Scientist: The target is the mitochondrial import receptor subunit TOM20 from a flowering plant.

Target sequence: MDGMPTNDIDRQFFFEAALMTAEATYAKNPLDADNLTRWGGALLELSQFQQGPNCIKMVEDSISKLEEALEVNPRKHDTLWCLGNAYTSHAFLTPDHEVAKTYFRKASQYFQRAVEETARWPSDQLLA

Starting minibinder: MRKLTKKEQEIYFIIFQSVLAQALADALEKYGPDEKEMKKAAKELVEEFLEELPYIPKEEVEKKIDEYMEKLVKKLQ

Predicted structure:
């Protein structure tokens, strides 16, 4: 997504609007995997503007929406990639090193699944 | 050598992210919260990986490693 804002205030507004759109779309079609993925992605981006427990909760909510998207479409490569990013963020927020280690390993596994599914898509459809 | 397609660039970046996440998990297991040793271990693993895939820009990889290490230090405080 070239053209996204670079300053924090404009980025926050951008993703807050994306969140509102995702919620409205969900009310009309709760099984839209693309929308669930955009919702989880927006939550993850917005978590960067939160502090303490609010940050952790927003990352957890992101993972929940992304996992819901995988229930609809288990092979969705952008969802798998977002889950890799979300678990990476969760690991950085987790004080218990043994738990953080497992989150990093989950992130690695989701990234590997994302590679496998990305390699299966025709190149002209990856970034459309 | 040749220019990578956009798909290839995306795939290799995601592979890098997978390797980095695994390297952070392994370094955390071995060194715990020692930031200096964690950064050193993660950098060495990524550098070894980059020798196999030299078309990934080293500066971009190092920037991402520094970003993740800064976040890790913050969570340990």
């Amino acid at each position: 997504m070239d053209g996204m804002p670079t300053n924090d205030i404009d980025r926050q507004f951008f993703f807050e609007a994306a969140l509102m759109t995702a919620e409205a779309t969900y009310a009309k079609n709760p099984l839209d995997a693309d929308n669930l993925t955009r919702w989880g992605g927006a939550l993850l981006e917005l978590s960067q503007f939160q502090q303490g427990p609010n940050c952790i909760k927003m990352v957890e909510d992101s993972i929940s929406k992304l996992e819901e998207a995988l229930e609809v479409n288990p092979r969705k490569h952008d969802t798998l990639w977002c889950l890799g990013n979300a678990y990476t963020s969760h690991a950085f927020l987790t004080p218990d090193h043994e738990v953080a280690k497992t989150y990093f390993r989950k992130a690695s596994q989701y990234f590997q699944r994302a590679v496998e599914e990305t390699a299966r898509w025709p190149s002209d459809q990856l970034l459309a | 050598m040749r220019k990578l397609t956009k798909k290839e660039q995306e795939i290799y970046f995601i592979i890098f992210q997978s390797v980095l996440a695994q390297a952070l998990a392994d370094a955390l297991e071995k060194y715990g919260p020692d930031e200096k040793e964690m950064k050193k271990a993660a950098k060495e693993l990524v550098e070894e990986f980059l020798e196999e895939l030299p078309y990934i820009p080293k500066e971009e990889v190092e920037k991402k490693i520094d970003e993740y290490m800064e976040k890790l230090v913050k969570k340990l405080q």

All structures and binding effects discussed here are computed, not measured.

The first candidate changes the binder's alanine 25 to glutamine and lysine 71 to tyrosine. What happens?

Colleague: Ala25 rests against the target's Arg105, and Lys71 against its Phe92. Predicted affinity decreases sharply, so the starting design remains the reference, our best so far. No reliable bound arrangement emerges. Glutamine may crowd a site suited to alanine, but either replacement could be responsible.

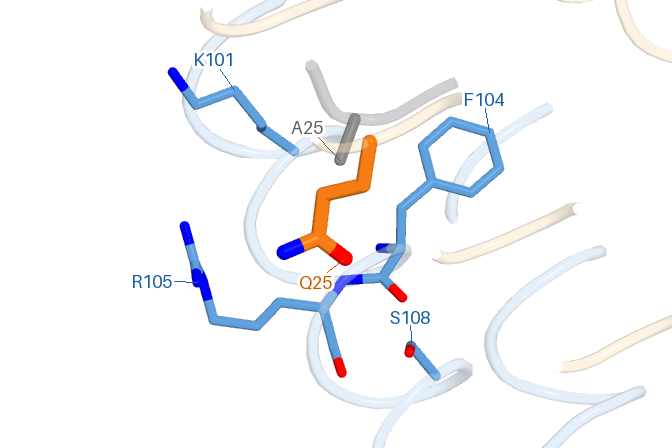
Alanine 25 to glutamine near target Phe104 and Arg105, with the old side chain gray, the new one orange and target residues blue. These views use one predicted model apiece and draw its polar contacts as dashes; the description keeps to bonds found in a majority of the models.

Scientist: What about aspartate 26 to serine with leucine 72 to tryptophan?

Colleague: Asp26, on the binder's first helix, forms a salt bridge with target Arg105, while Leu72, on the third, touches target Phe92. This candidate is predicted to bind far worse and cannot be placed with confidence. Serine removes a complementary charge, and tryptophan may be too bulky.

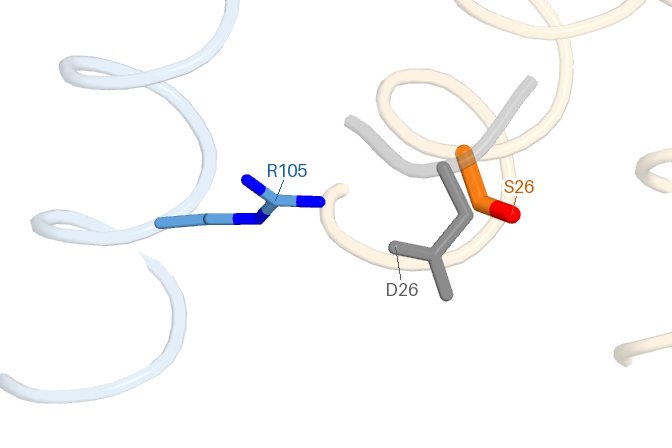
Aspartate 26 to serine beside target Arg105, overlaid on the reference pose.

Scientist: And glutamine 22 to asparagine with alanine 23 to threonine?

Colleague: Both lie on the first helix. Gln22 only grazes target Arg105 and Ser108, and Ala23 has no lasting target contact. Predicted affinity increases, making this the new reference. Asn22 hydrogen bonds to both target residues, while Thr23 stays out of contact. Elsewhere, binder Met38 meets target Phe104, and binder Tyr68 and Lys71 lose contacts. The shorter amide probably fits better, though the replacements are not tested separately.

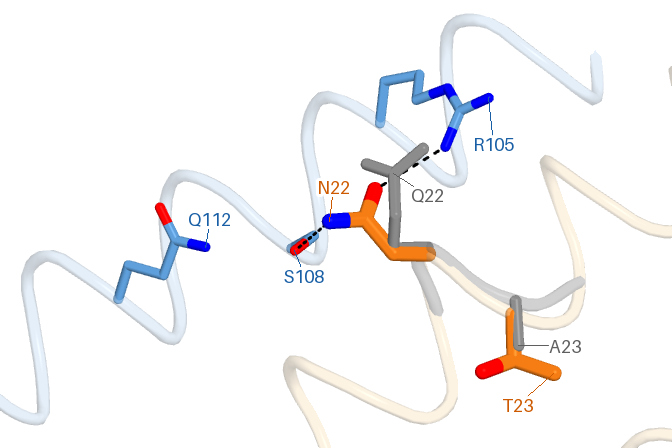
Glutamine 22 to asparagine and alanine 23 to threonine, with target Arg105, Ser108 and Gln112.

Scientist: From there, how does alanine 25 to phenylalanine fare with glutamate 29 to lysine?

Colleague: Ala25 touches target Arg105, and Glu29 forms a salt bridge with that arginine while lying against target Lys101. The pair is predicted to impair binding severely, leaving no dependable pose. Lysine brings positive charge to an already positive patch, and position 25 may again lack room for a larger side chain.

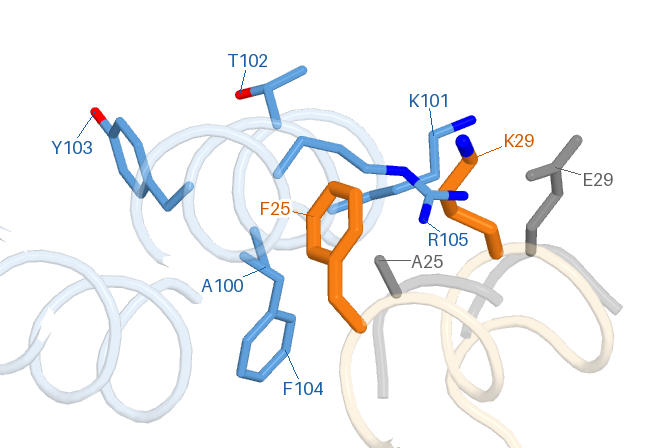
Alanine 25 to phenylalanine and glutamate 29 to lysine, overlaid on the reference pose near target Lys101, Phe104 and Arg105.

Scientist: What comes of serine 18 to alanine and alanine 21 to valine?

Colleague: In the middle of the first helix, Ser18 hydrogen bonds to target Ser108, and Ala21 sits against target Ala107 and Ser108. The candidate is predicted to bind worse. Ala18 keeps only the bond made by its backbone, while Val21 additionally reaches target Thr88, Phe104 and Phe111. The lost hydroxyl may outweigh that packing, or branched valine may fit awkwardly.

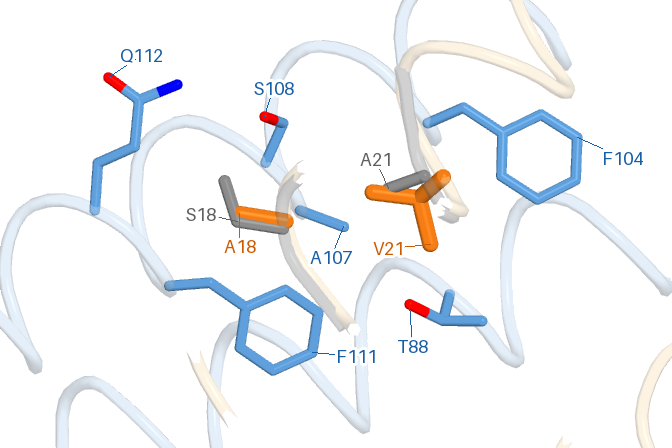
Serine 18 to alanine and alanine 21 to valine, with target Thr88, Ala107, Ser108 and Phe111.

Scientist: Suppose we take alanine 21 to methionine and asparagine 22 to glycine?

Colleague: Ala21 contacts target Ala107 and Ser108, and Asn22 bonds to target Arg105 and Ser108. Predicted affinity decreases. Methionine reaches the same residues as valine, but glycine gives up the hydrogen bonds and may loosen the helix. A wider footprint at position 21 apparently does not ensure a better design.

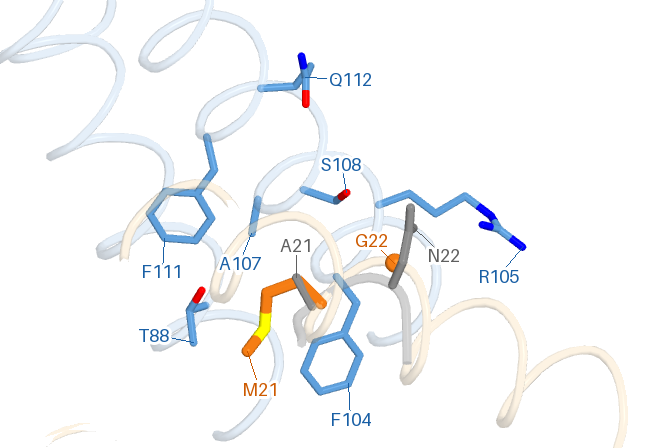
Alanine 21 to methionine and asparagine 22 to glycine, with target Phe104, Arg105, Ser108 and Phe111.

Scientist: How about isoleucine 11 to valine and leucine 24 to valine?

Colleague: These first-helix residues cover separate patches: Ile11 meets target Thr118 and Ala119, and Leu24 meets target Phe92 and Phe104. The replacements are predicted to impair binding. Val11 loses Ala119, Val24 loses Phe92, and binder Asn22 drops its bond to target Ser108. Valine may be too short at one or both sites.

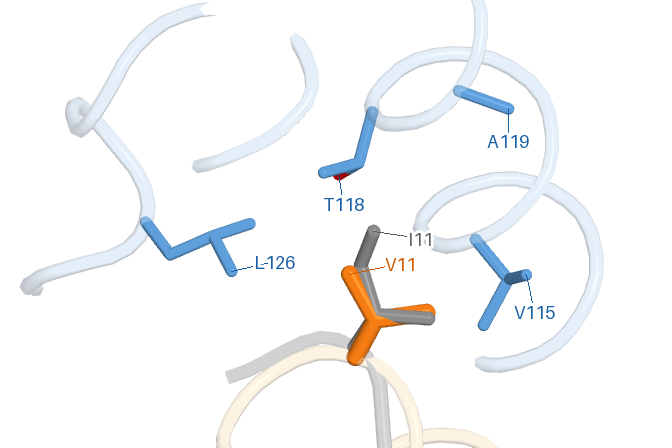
Isoleucine 11 to valine near target Val115, Thr118 and Ala119.

Scientist: What if leucine 24 to valine comes with leucine 28 to glutamate?

Colleague: Leu24 touches those two phenylalanines, and Leu28, a turn further along, nestles among target His97, Ala100, Lys101 and Phe104. Predicted affinity decreases greatly, and no trustworthy complex results. Burying a charge where leucine sits is plausibly costly, on top of any packing lost at position 24.

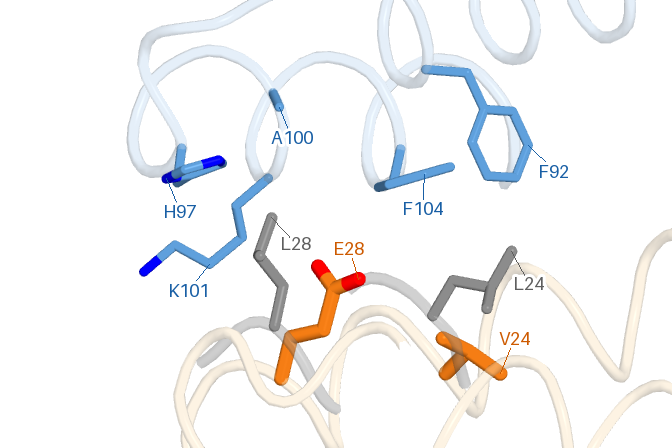
Leucine 24 to valine and leucine 28 to glutamate, overlaid on the reference pose with target Phe92, His97 and Phe104.

Scientist: And threonine 5 to arginine with isoleucine 14 to leucine?

Colleague: Thr5 is in a loop with no stable target contact, while Ile14, on the first helix, lies against target Trp81, Phe111 and Val115. This is predicted to bind worse. Arg5 merely brushes target Leu127, and Leu14 trades Phe111 for target Ala114. Since leucine and isoleucine are isomers, shape may matter here as well as hydrophobicity.

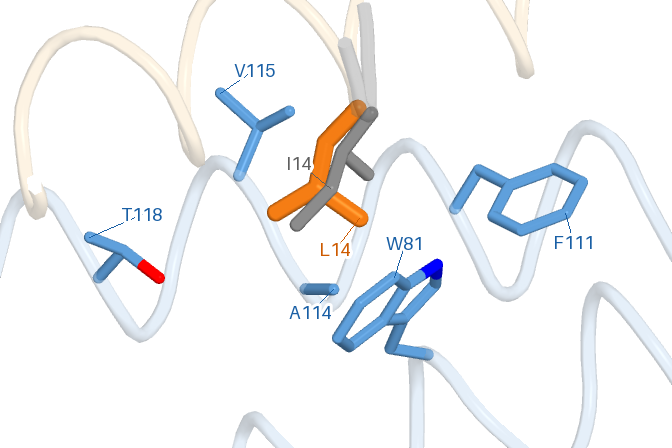
Isoleucine 14 to leucine among target Trp81, Phe111, Ala114 and Val115.

Scientist: What do glutamine 17 to serine and serine 18 to alanine do?

Colleague: Gln17 hydrogen bonds to target Trp81 and Asn85, and its neighbour Ser18 to target Ser108. Predicted affinity decreases. Ser17 touches target Trp81 and Phe111 without those bonds, and Ala18 bonds only through its backbone. The likely cost is polar pairing, with serine too short and alanine lacking a hydroxyl.

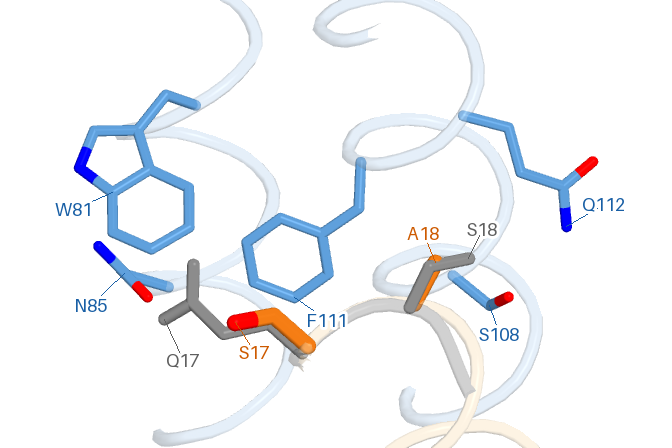
Glutamine 17 to serine and serine 18 to alanine, with target Trp81, Asn85 and Ser108.

Scientist: How does lysine 7 to serine fare alongside leucine 24 to glutamine?

Colleague: Lys7, early in the first helix, bonds to the backbone of target Thr118 and Trp121. Leu24 leans on target Phe92 and Phe104. The candidate is predicted to bind much worse, and its placement is uncertain. Serine probably cannot span lysine's distance, and a polar amide may suit the aromatic patch poorly.

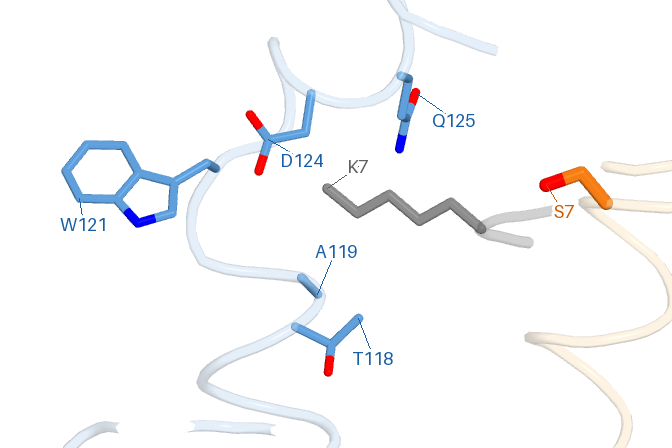
Lysine 7 to serine, overlaid on the reference pose near target Thr118, Ala119 and Trp121.

Scientist: What about glutamine 17 to asparagine and leucine 28 to isoleucine?

Colleague: Gln17 bonds to target Trp81 and Asn85, while Leu28 contacts target His97, Ala100, Lys101 and Phe104. Together the replacements are predicted to impair binding greatly. Asn17 loses the hydrogen bonds, Ile28 loses Ala100, and the binder shifts on the target. Both preserve chemical character, which suggests that reach and branching matter.

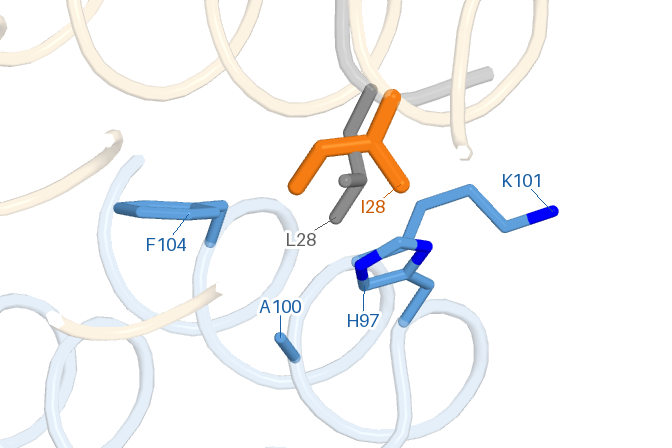
Leucine 28 to isoleucine with target His97, Ala100, Lys101 and Phe104.

Scientist: And asparagine 22 to leucine with leucine 24 to methionine?

Colleague: Asn22 bonds to target Arg105 and Ser108, and Leu24 bridges target Phe92 and Phe104. Predicted affinity decreases. Leu22 still touches Ser108 but makes no hydrogen bonds to the target, and Met24 retains only Phe104. Similar bulk seems insufficient to replace the amide's polarity or leucine's shape.

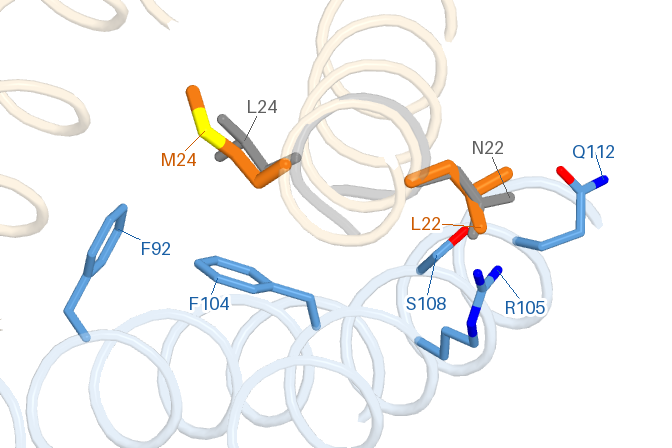
Asparagine 22 to leucine and leucine 24 to methionine, with target Phe92, Phe104, Arg105 and Ser108.

Scientist: What follows from leucine 28 to alanine and leucine 76 to phenylalanine?

Colleague: Leu28 occupies its site between target His97 and Phe104, while Leu76, at the end of the third helix, touches target Glu116 in the reference. This pair is predicted to bind far worse. Ala28 only skims His97, and although Phe76 now meets that histidine, it probably cannot make up for the vacated space.

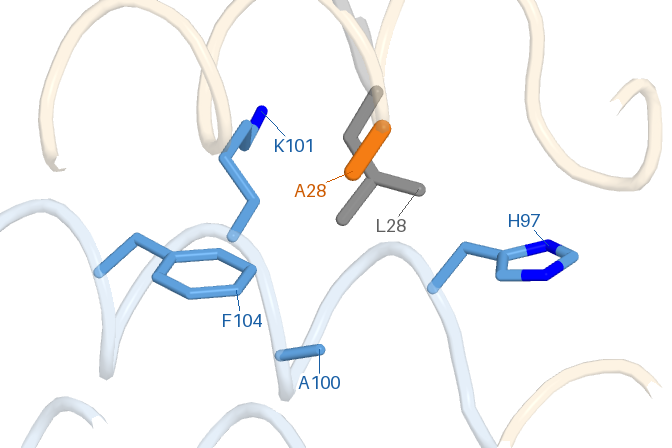
Leucine 28 to alanine beside target His97, Ala100, Lys101 and Phe104.

Scientist: How about proline 33 to histidine with leucine 76 to asparagine?

Colleague: Pro33, in the loop after the first helix, rests on target His97, and Leu76 on target Glu116. The change is predicted to impair binding. His33 adds a hydrogen bond to His97, but Asn76 has no persistent target contact. Losing proline's rigidity or leucine's packing may cost more than the bond returns.

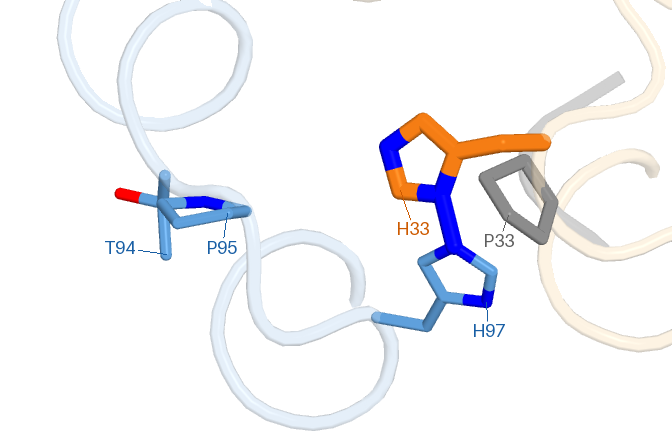
Proline 33 to histidine near target Thr94, Pro95 and His97.

Scientist: What happens with leucine 28 to tyrosine and methionine 69 to histidine?

Colleague: Leu28 meets target His97, Ala100, Lys101 and Phe104, whereas Met69, on the third helix, has no regular partner on the target. Predicted affinity decreases. Tyr28 keeps all but Lys101, and His69 remains off the interface. The ring may fill the site imperfectly, or histidine may disturb the binder's own packing.

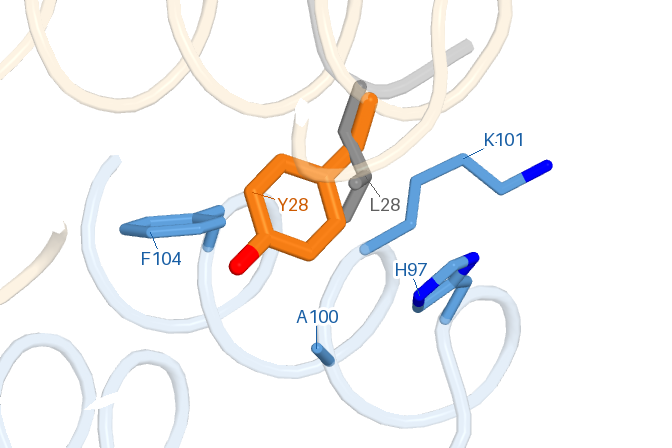
Leucine 28 to tyrosine among target His97, Ala100, Lys101 and Phe104.

Scientist: And glutamate 35 to leucine with glutamate 60 to aspartate?

Colleague: Glu35 is on the second helix and Glu60 on the third, neither in sustained contact with the target. The pair is predicted to improve binding and joins the reference. Neither Leu35 nor Asp60 engages the target, so the contacts do not explain the gain.

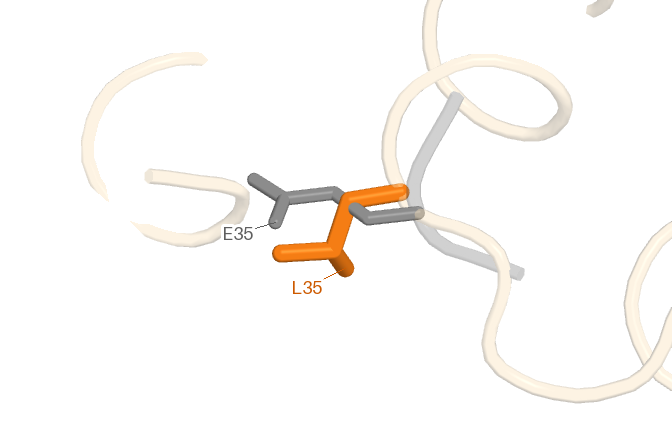
Glutamate 35 to leucine, with no target residue near enough to draw.

Scientist: On that reference, what about leucine 28 to valine and leucine 72 to tyrosine?

Colleague: Leu28 still touches target His97, Ala100, Lys101 and Phe104, and Leu72 touches target Phe92. Predicted affinity decreases steeply, so neither replacement is kept. Val28 loses Ala100 and Lys101. Tyr72 adds target Ser89, but binder Lys75 leaves Phe92. Valine probably underfills its site, and tyrosine may displace a neighbour.

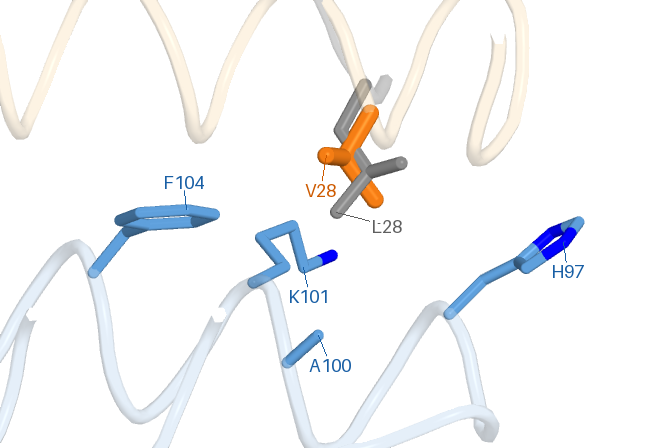
Leucine 28 to valine with target His97, Ala100, Lys101 and Phe104.

Scientist: Which design is best overall?

Colleague: The one combining glutamine 22 to asparagine, alanine 23 to threonine, glutamate 35 to leucine and glutamate 60 to aspartate. It is predicted to bind far better than the start, with a confidently modelled interface.

Final sequence: MRKLTKKEQEIYFIIFQSVLANTLADALEKYGPDLKEMKKAAKELVEEFLEELPYIPKEDVEKKIDEYMEKLVKKLQ

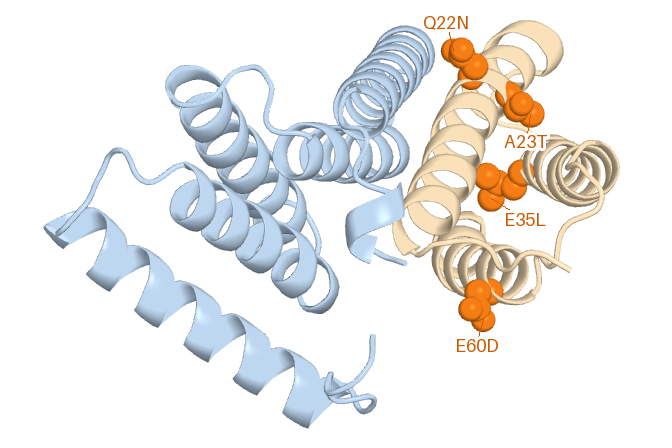
The whole final complex, with the target pale blue, the binder pale orange and side chains that differ from the start as orange spheres.

Scientist: So what does this target want from a binder?

Colleague: The predictions favor a first helix that combines closely fitted hydrophobic side chains with polar groups of suitable length. Binder Ile11, Ile14, Leu24 and Leu28 supply packing, with leucine preferred over every alternative tried at 28, and small alanines are favored at 21 and 25. Lys7 reaches the target's backbone, Gln17 bonds to its Trp81 and Asn85, and Ser18 and Asn22 to its Ser108. Target Arg105 is met by binder Asn22 and the acidic Asp26 and Glu29. Beyond that helix, binder Pro33 covers target His97, and binder Leu72, Lys75 and Leu76 cover target Phe92.

Because replacements come in pairs, these individual preferences are inferences. Still, the predictions argue against shortening the hydrophobic anchors, removing hydrogen-bonding groups, putting positive charge beside target Arg105, or placing aromatic rings at binder positions 25 and 72.